Engineer: The target is an HMA domain-containing protein from the Parcubacteria group.

Target sequence: MFTPINIILDKKKENPNFRIFNIQKKCIECEKIIFQELGIDKVKVLNIKNNIITVSCQNKTILNEIQLRKKTILNKIKTNKGYNIKNIKTV

Starting minibinder: NPPSKEEIWDAIIDLIFLLLGLIAASKKPSKEDKALKKEIIRQLKVAMKKYRKMSGISKKELKKAIIKFFKENMKNFPEDEVDSILDEALA

A model of the two together, with the target as the first chain:
């Protein structure tokens, strides 16, 4: 019969090598949302693990601002991308 | 409402990430994997053509902009694979 393209794609997304690229994409998307919220582009999202994003910036004042606005940032990630990120870890 | 130039750019980036993930997941691609890749490249062609029309830039300028985006945002950027994807989509 037929195997719909979306079913084939969903199975490929479970592949560990695919997930590496998907995580990198999600990190970039989260960086963009943080930039939109703060207006500062020196923030890097290093990883997403267990629905926690790890964020770095050379300026610790920016890291503190991220934590103060955490609820807004997480809501934007959920609203814009559908990702259920439960916390932000700053390093 | 027709998509903005920014939304089309985001779709282009998303499709390239999707292709990279599929290539990484499909070391020995099946007939179905090849058909899926072909359909995604078709969608990428359409999106890139729309973006060029809206922005007024050349194929070369668009390719350079996309490569620059990945170089700036992606750890261990697979330049040869992205270059090949873009050449196929711009053919």
């Amino acid at each position: 019969m037929f195997t719909p393209i979306n079913i084939i794609l969903d199975k490929k997304k479970e592949n560990p090598n695919f997930r590496i690229f998907n995580i990198q994409k999600k990190c970039i998307e989260c960086e963009k949302i943080i930039f939109q919220e703060l207006g500062i582009d020196k923030v890097k999202v290093l990883n997403i693990k267990n629905n926690i994003i790890t964020v770095s910036c050379q300026n610790k004042t920016i890291l503190n601002e991220i934590q103060l606005r955490k609820k807004t940032i997480l809501n934007k990630i959920k609203t814009n991308k559908g990702y259920n990120i439960k916390n932000i870890k700053t390093v | 409402n027709p998509p903005s130039k920014e939304e089309i750019w985001d779709a282009i980036i998303d499709l390239i990430f999707l292709l990279l993930g599929l290539i990484a997941a499909s070391k020995k691609p099946s007939k179905e994997d090849k058909a899926l890749k072909k359909e995604i490249i078709r969608q990428l062609k359409v999106a890139m053509k729309k973006y060029r029309k809206m922005s007024g830039i050349s194929k070369k300028e668009l390719k350079k902009a996309i490569i620059k985006f990945f170089k700036e945002n992606m750890k261990n950027f697979p330049e040869d694979e992205v270059d090949s994807i873009l050449d196929e989509a711009l053919a």

Analyst: All structures and binding outcomes here come from computation, and none from measurement.

Engineer: The first step changes the binder's D to Y at position 10, L to F at 22, A to E at 25 and D to Q at 33. How does it rank against the starting baseline?

Analyst: Far below it in predicted binding. Originally, D10 in helix 1 and D33 in helix 2 form salt bridges with the target's K32 and K12, while L22 and A25 pack around its F18. The variant gives up both charge pairs, adds bulk and cannot be placed reliably. No single substitution can be blamed.

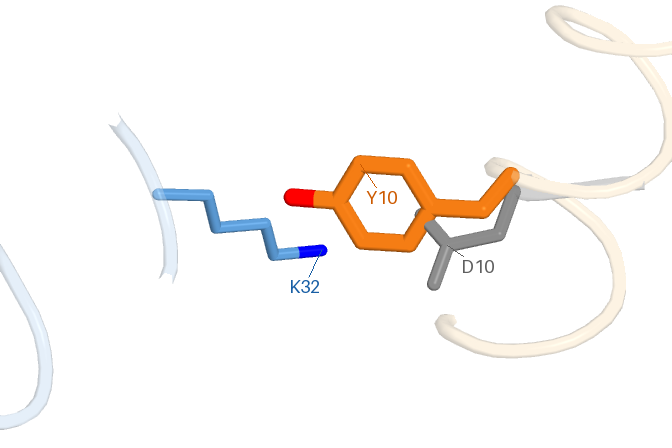
D to Y at position 10 near target K32, overlaid on the earlier pose, with the old side chain gray, the new orange and target residues blue. In every panel, a dashed line is a polar contact in that particular model; the description keeps to bonds found in a majority of the models.

Engineer: Good or bad for binding: A to T at position 25 alone?

Analyst: Bad, in the prediction. Threonine touches the target's N15 and F18 just as alanine does, so the contacts don't explain the loss. Its branched, polar side chain may fit less comfortably.

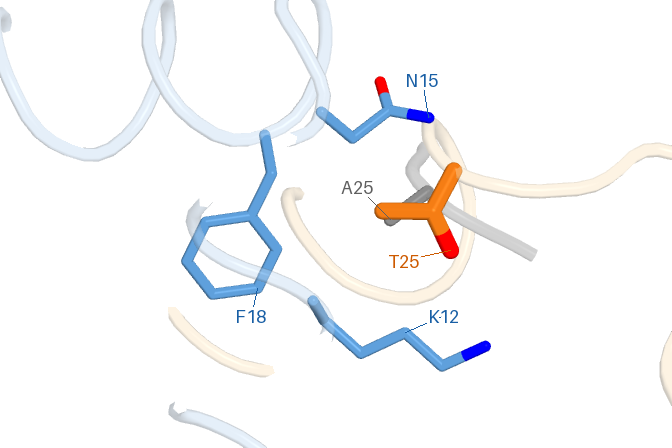
A to T at position 25, with target K12, N15 and F18.

Engineer: Do D to L at position 10, L to A at 18, L to K at 20 and K to R at 75 favour binding?

Analyst: They are predicted to disfavour it strongly, leaving no dependable pose. In the baseline, helix 1's L18 lies against target L9 and F18, its L20 against F21, and loop residue K75 grazes Q24. Shrinking one leucine and charging the other plausibly spoils hydrophobic packing, and the acid at 10 goes too.

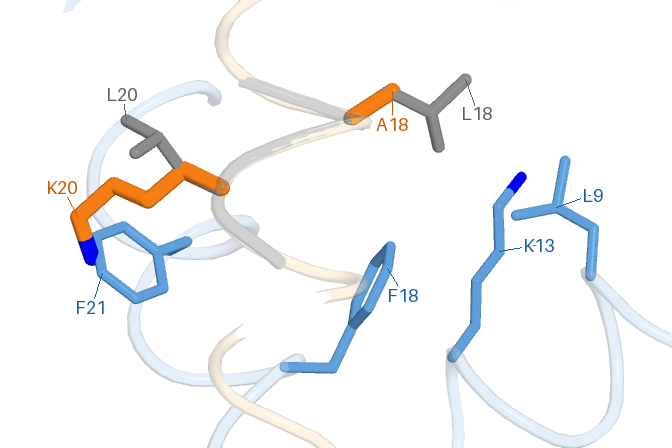
L to A at position 18 and L to K at 20, overlaid on the earlier pose near target L9, F18 and F21.

Engineer: Where does E to D at position 6 rank?

Analyst: Level with the baseline in modelled binding, so it isn't kept. The shorter acid in helix 1 loses glutamate's salt bridge to target K32, suggesting that this pairing is dispensable.

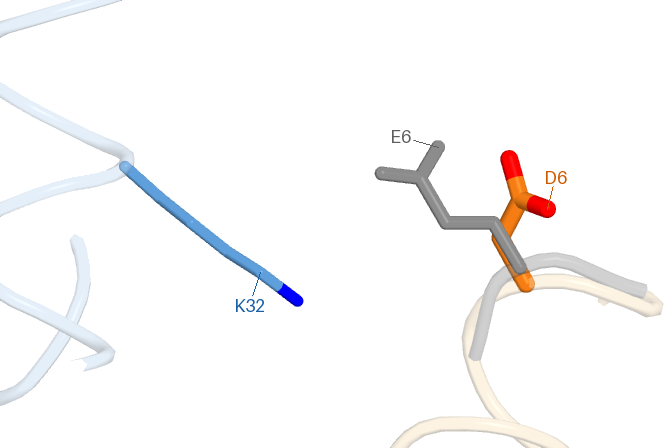
E to D at position 6, with target K32.

Engineer: Is L to V at position 36 good or bad?

Analyst: Good for predicted binding, and it becomes the baseline. Both side chains reach from helix 2 to the target's I5, I8 and L9. With the partners unchanged, I can only infer that the smaller valine fits this hydrophobic patch better.

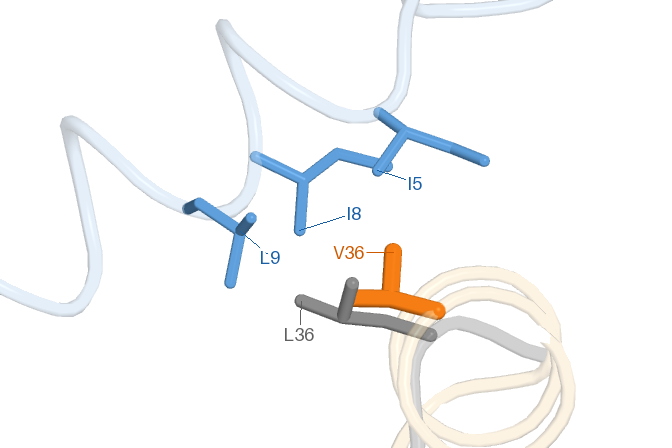
L to V at position 36, with target I5, I8 and L9.

Engineer: What about E to D at position 6, A to R at 11, I to V at 13 and N to R at 73?

Analyst: Together they favour computed binding, and all are carried forward. Position 6 again loses its salt bridge, while 11 and 13 in helix 1 have no stable target contact either way. R73 in helix 3 rests on target I28, as asparagine did. These contacts don't account for the gain.

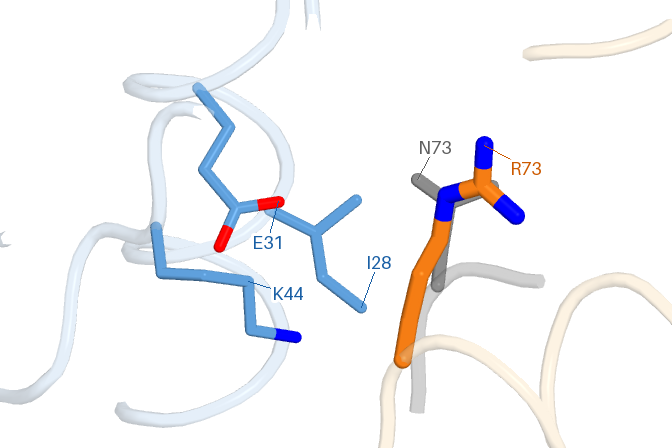
N to R at position 73, with target I28, E31 and K44.

Engineer: How do D to V at position 10, A to L at 24, E to D at 39 and K to P at 75 compare?

Analyst: Far below the baseline, with no convincing predicted pose. Beforehand, A24 in helix 1 sits against target N17 and F21, E39 in helix 2 meets I5, and K75 brushes L46. Leucine might crowd alanine's site, but losing D10's salt bridge or stiffening the loop with proline could also matter.

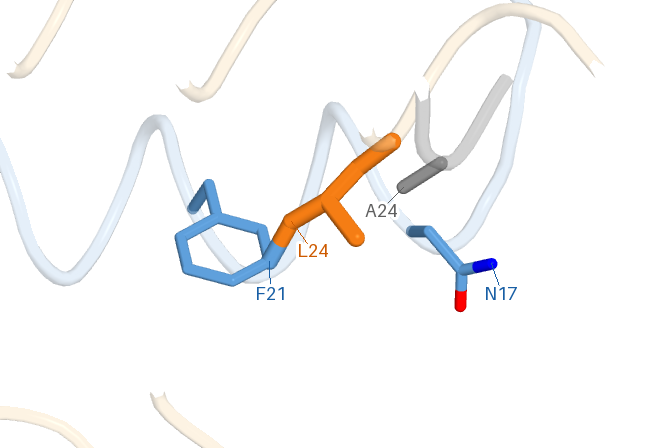
A to L at position 24, with target N17 and F21.

Engineer: Good or bad: E to L at position 32 with K to R at 38, both in helix 2?

Analyst: Bad, as modelled. E32 hydrogen-bonds to target T3 and touches M1 and I8. Leucine's side chain cannot hydrogen-bond and keeps only I8, a likely cause. Neither residue at 38 engages the target steadily.

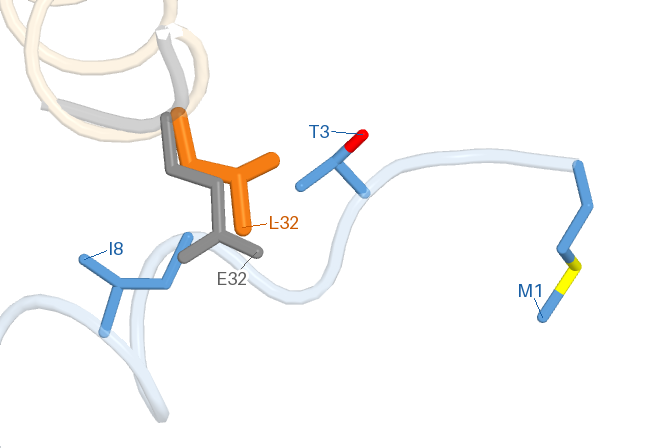
E to L at position 32, with target M1, T3 and I8.

Engineer: Is binding favoured by L to Y at position 18, A to K at 24, K to R at 31 and R to P at 73?

Analyst: It is strongly disfavoured in the prediction, and the placement is uncertain. Larger, more polar residues replace the binder's L18 and A24 beside target F18 and F21. Proline could also distort helix 3 where R73 meets target I28. K31, in helix 2, has no lasting contact to lose.

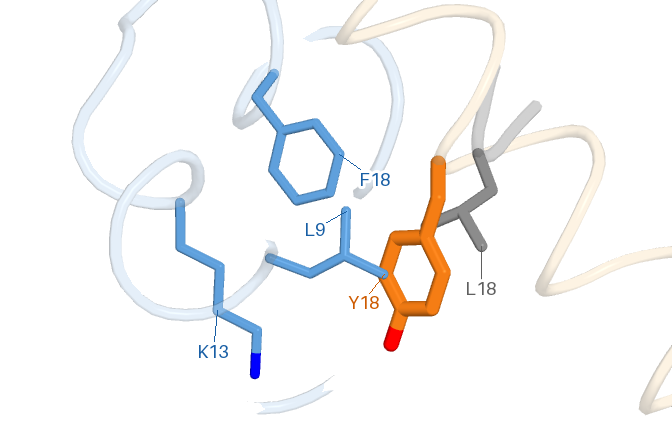
L to Y at position 18, with target L9, K13 and F18.

Engineer: How does A to Q at position 91 rank?

Analyst: About level in predicted binding, and the baseline stays. Neither residue at the binder's tail holds on to the target.

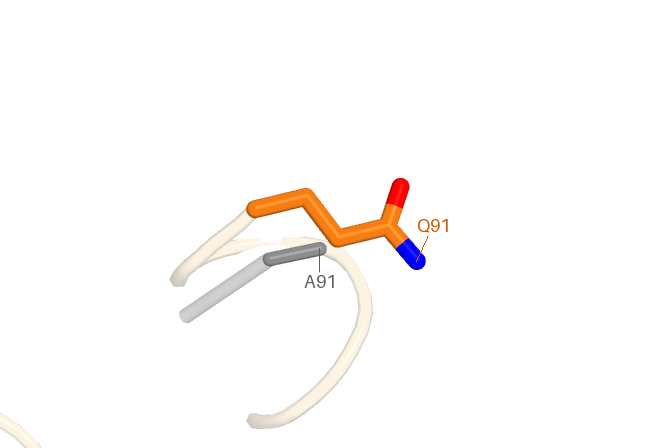
A to Q at position 91, with no target residue near enough to draw.

Engineer: Good or bad: A to S at position 25, V to L at 36, M to L at 48 and M to V at 74?

Analyst: Very bad, by the prediction, with no trustworthy pose. This undoes the helpful valine, adds polarity at 25 and shortens loop residue M74, which lies on target F21 and Q24. M48 in helix 2 has no regular contact. Earlier designs dock with L36, so that reversal is unlikely to be the whole cause.

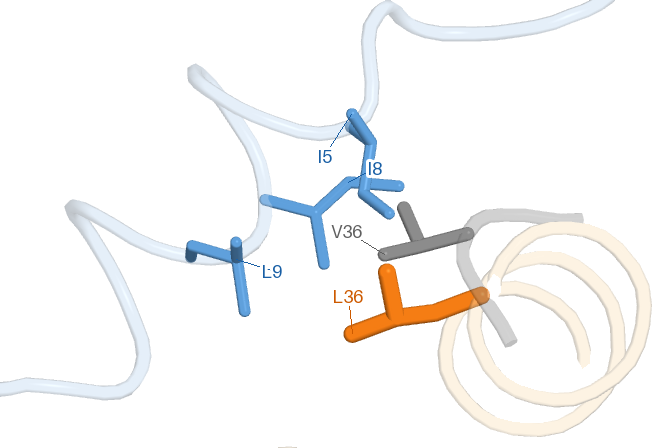
V to L at position 36, with target I5, I8 and L9.

Engineer: Does E to L at position 32 favour binding on its own?

Analyst: It strongly disfavours predicted binding, and no reliable pose emerges. This isolates the value of glutamate, perhaps through its hydrogen bond to target T3. The contacts don't explain why the loss is milder alongside R38.

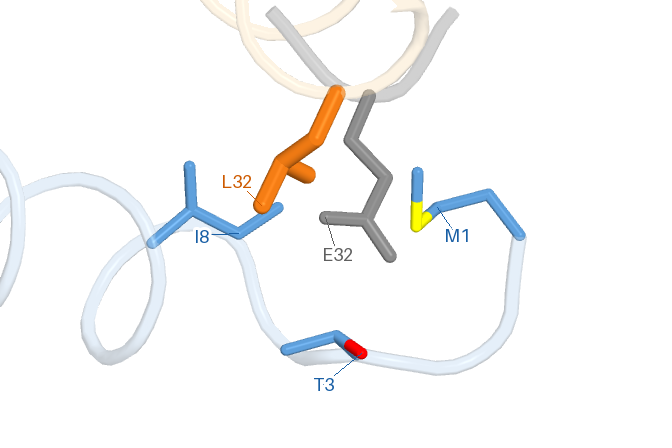
E to L at position 32, overlaid on the earlier pose near target M1, T3 and I8.

Engineer: Where do F to W at position 17, A to H at 25, F to M at 69 and M to H at 74 rank?

Analyst: Far below the baseline, without a settled computed pose. The baseline's F17 in helix 1 spans target F21, Q24, K25 and I28, flanked by M74 and helix 3's F69, which meets I28. Reshaping that cluster while enlarging position 25 probably disrupts the fit.

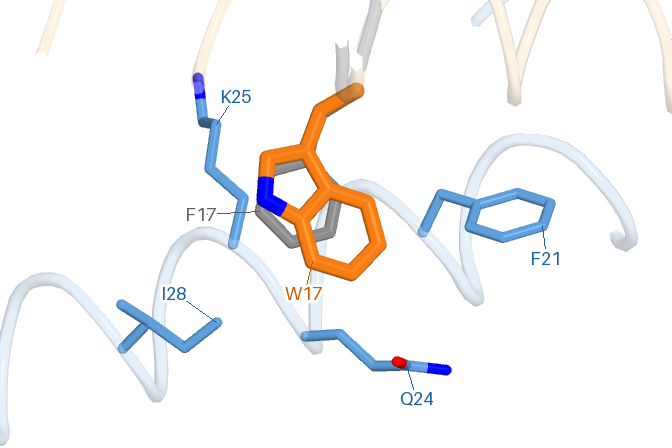
F to W at position 17, overlaid on the earlier pose near target F21, Q24, K25 and I28.

Engineer: Are R to A at position 52 and F to L at 70 good or bad?

Analyst: Good for expected binding, giving a new baseline. These positions, in helices 2 and 3, have no steady target contact before or after. However, the binder's K75 gains hydrogen bonds, from its backbone to target Q24 and to the backbone of target L46. The pair may act indirectly by shifting that loop.

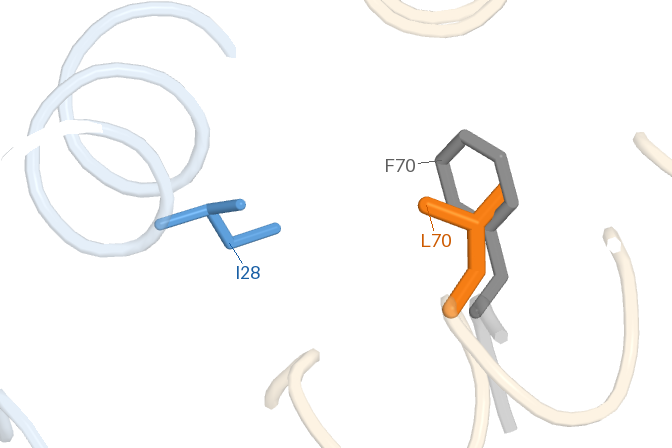
F to L at position 70, with target I28.

Engineer: What is the effect of F to Q at position 17, A to W at 25, D to Y at 33 and K to N at 75?

Analyst: They heavily disfavour modelled binding, and the pose becomes doubtful. The variant removes F17's ring and D33's charge, replaces the hydrogen-bonding K75, and puts tryptophan where alanine nestles among target K12, N15 and F18. Any of these could contribute.

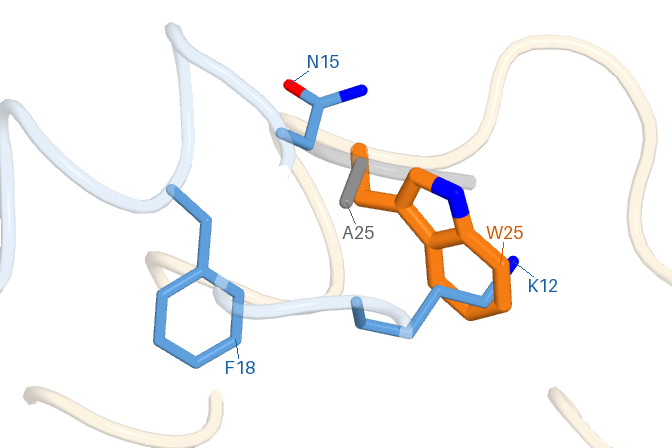
A to W at position 25, overlaid on the earlier pose near target K12, N15 and F18.

Engineer: And how do S to W at position 26 and D to L at 33 rank?

Analyst: Far below the baseline in predicted binding. Loop residue S26 trades its hydrogen bond to target K12 for simple packing. L33 loses the salt bridge to that lysine and only skims target I8. The binder's A25 also leaves K12, and E32 loses its bond to T3. Extra packing by the binder's L18 and L22 apparently cannot replace these polar partners.

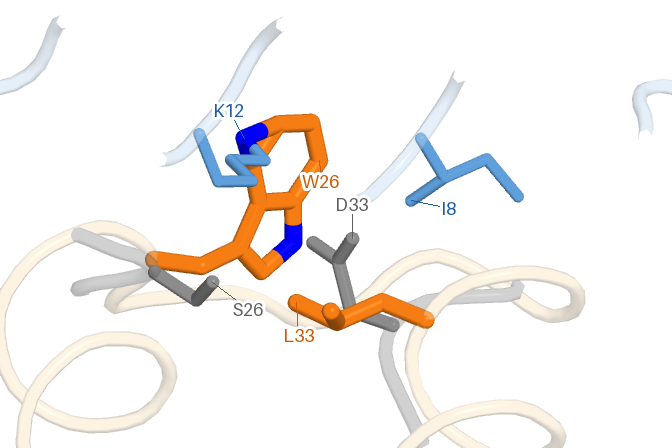
S to W at position 26 and D to L at 33, with target I8 and K12.

Engineer: Which design comes out best, and what does this target want?

Analyst: The one carrying D6, R11, V13, V36, A52, L70 and R73, with a confidently modelled interface and far better predicted binding than the start: NPPSKDEIWDRIVDLIFLLLGLIAASKKPSKEDKAVKKEIIRQLKVAMKKYAKMSGISKKELKKAIIKFLKERMKNFPEDEVDSILDEALA

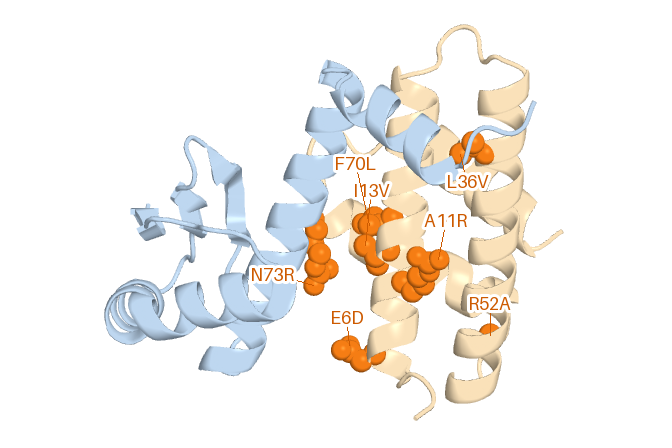
The final complex, target pale blue and binder pale orange, with side chains that differ from the start as orange spheres.

The predictions favour a hydrophobic centre with polar edges. The binder's F17, L20, F69 and M74 cover the target's F21 and I28 region, and L18 and V36 meet its L9, with valine preferred to leucine at 36. Alanine suits 25 and probably 24.

Around that centre, they favour binder S26 and D33 for target K12, E32 for T3, and K75 for Q24 and L46. D10 pairs with target K32, as does D6 in the final model, though that contact comes and goes.

Avoid bulk at the alanines and hydrophobic replacements for the polar partners. The evidence is most direct at 25, 32 and 36, since the other key positions change only in groups or not at all.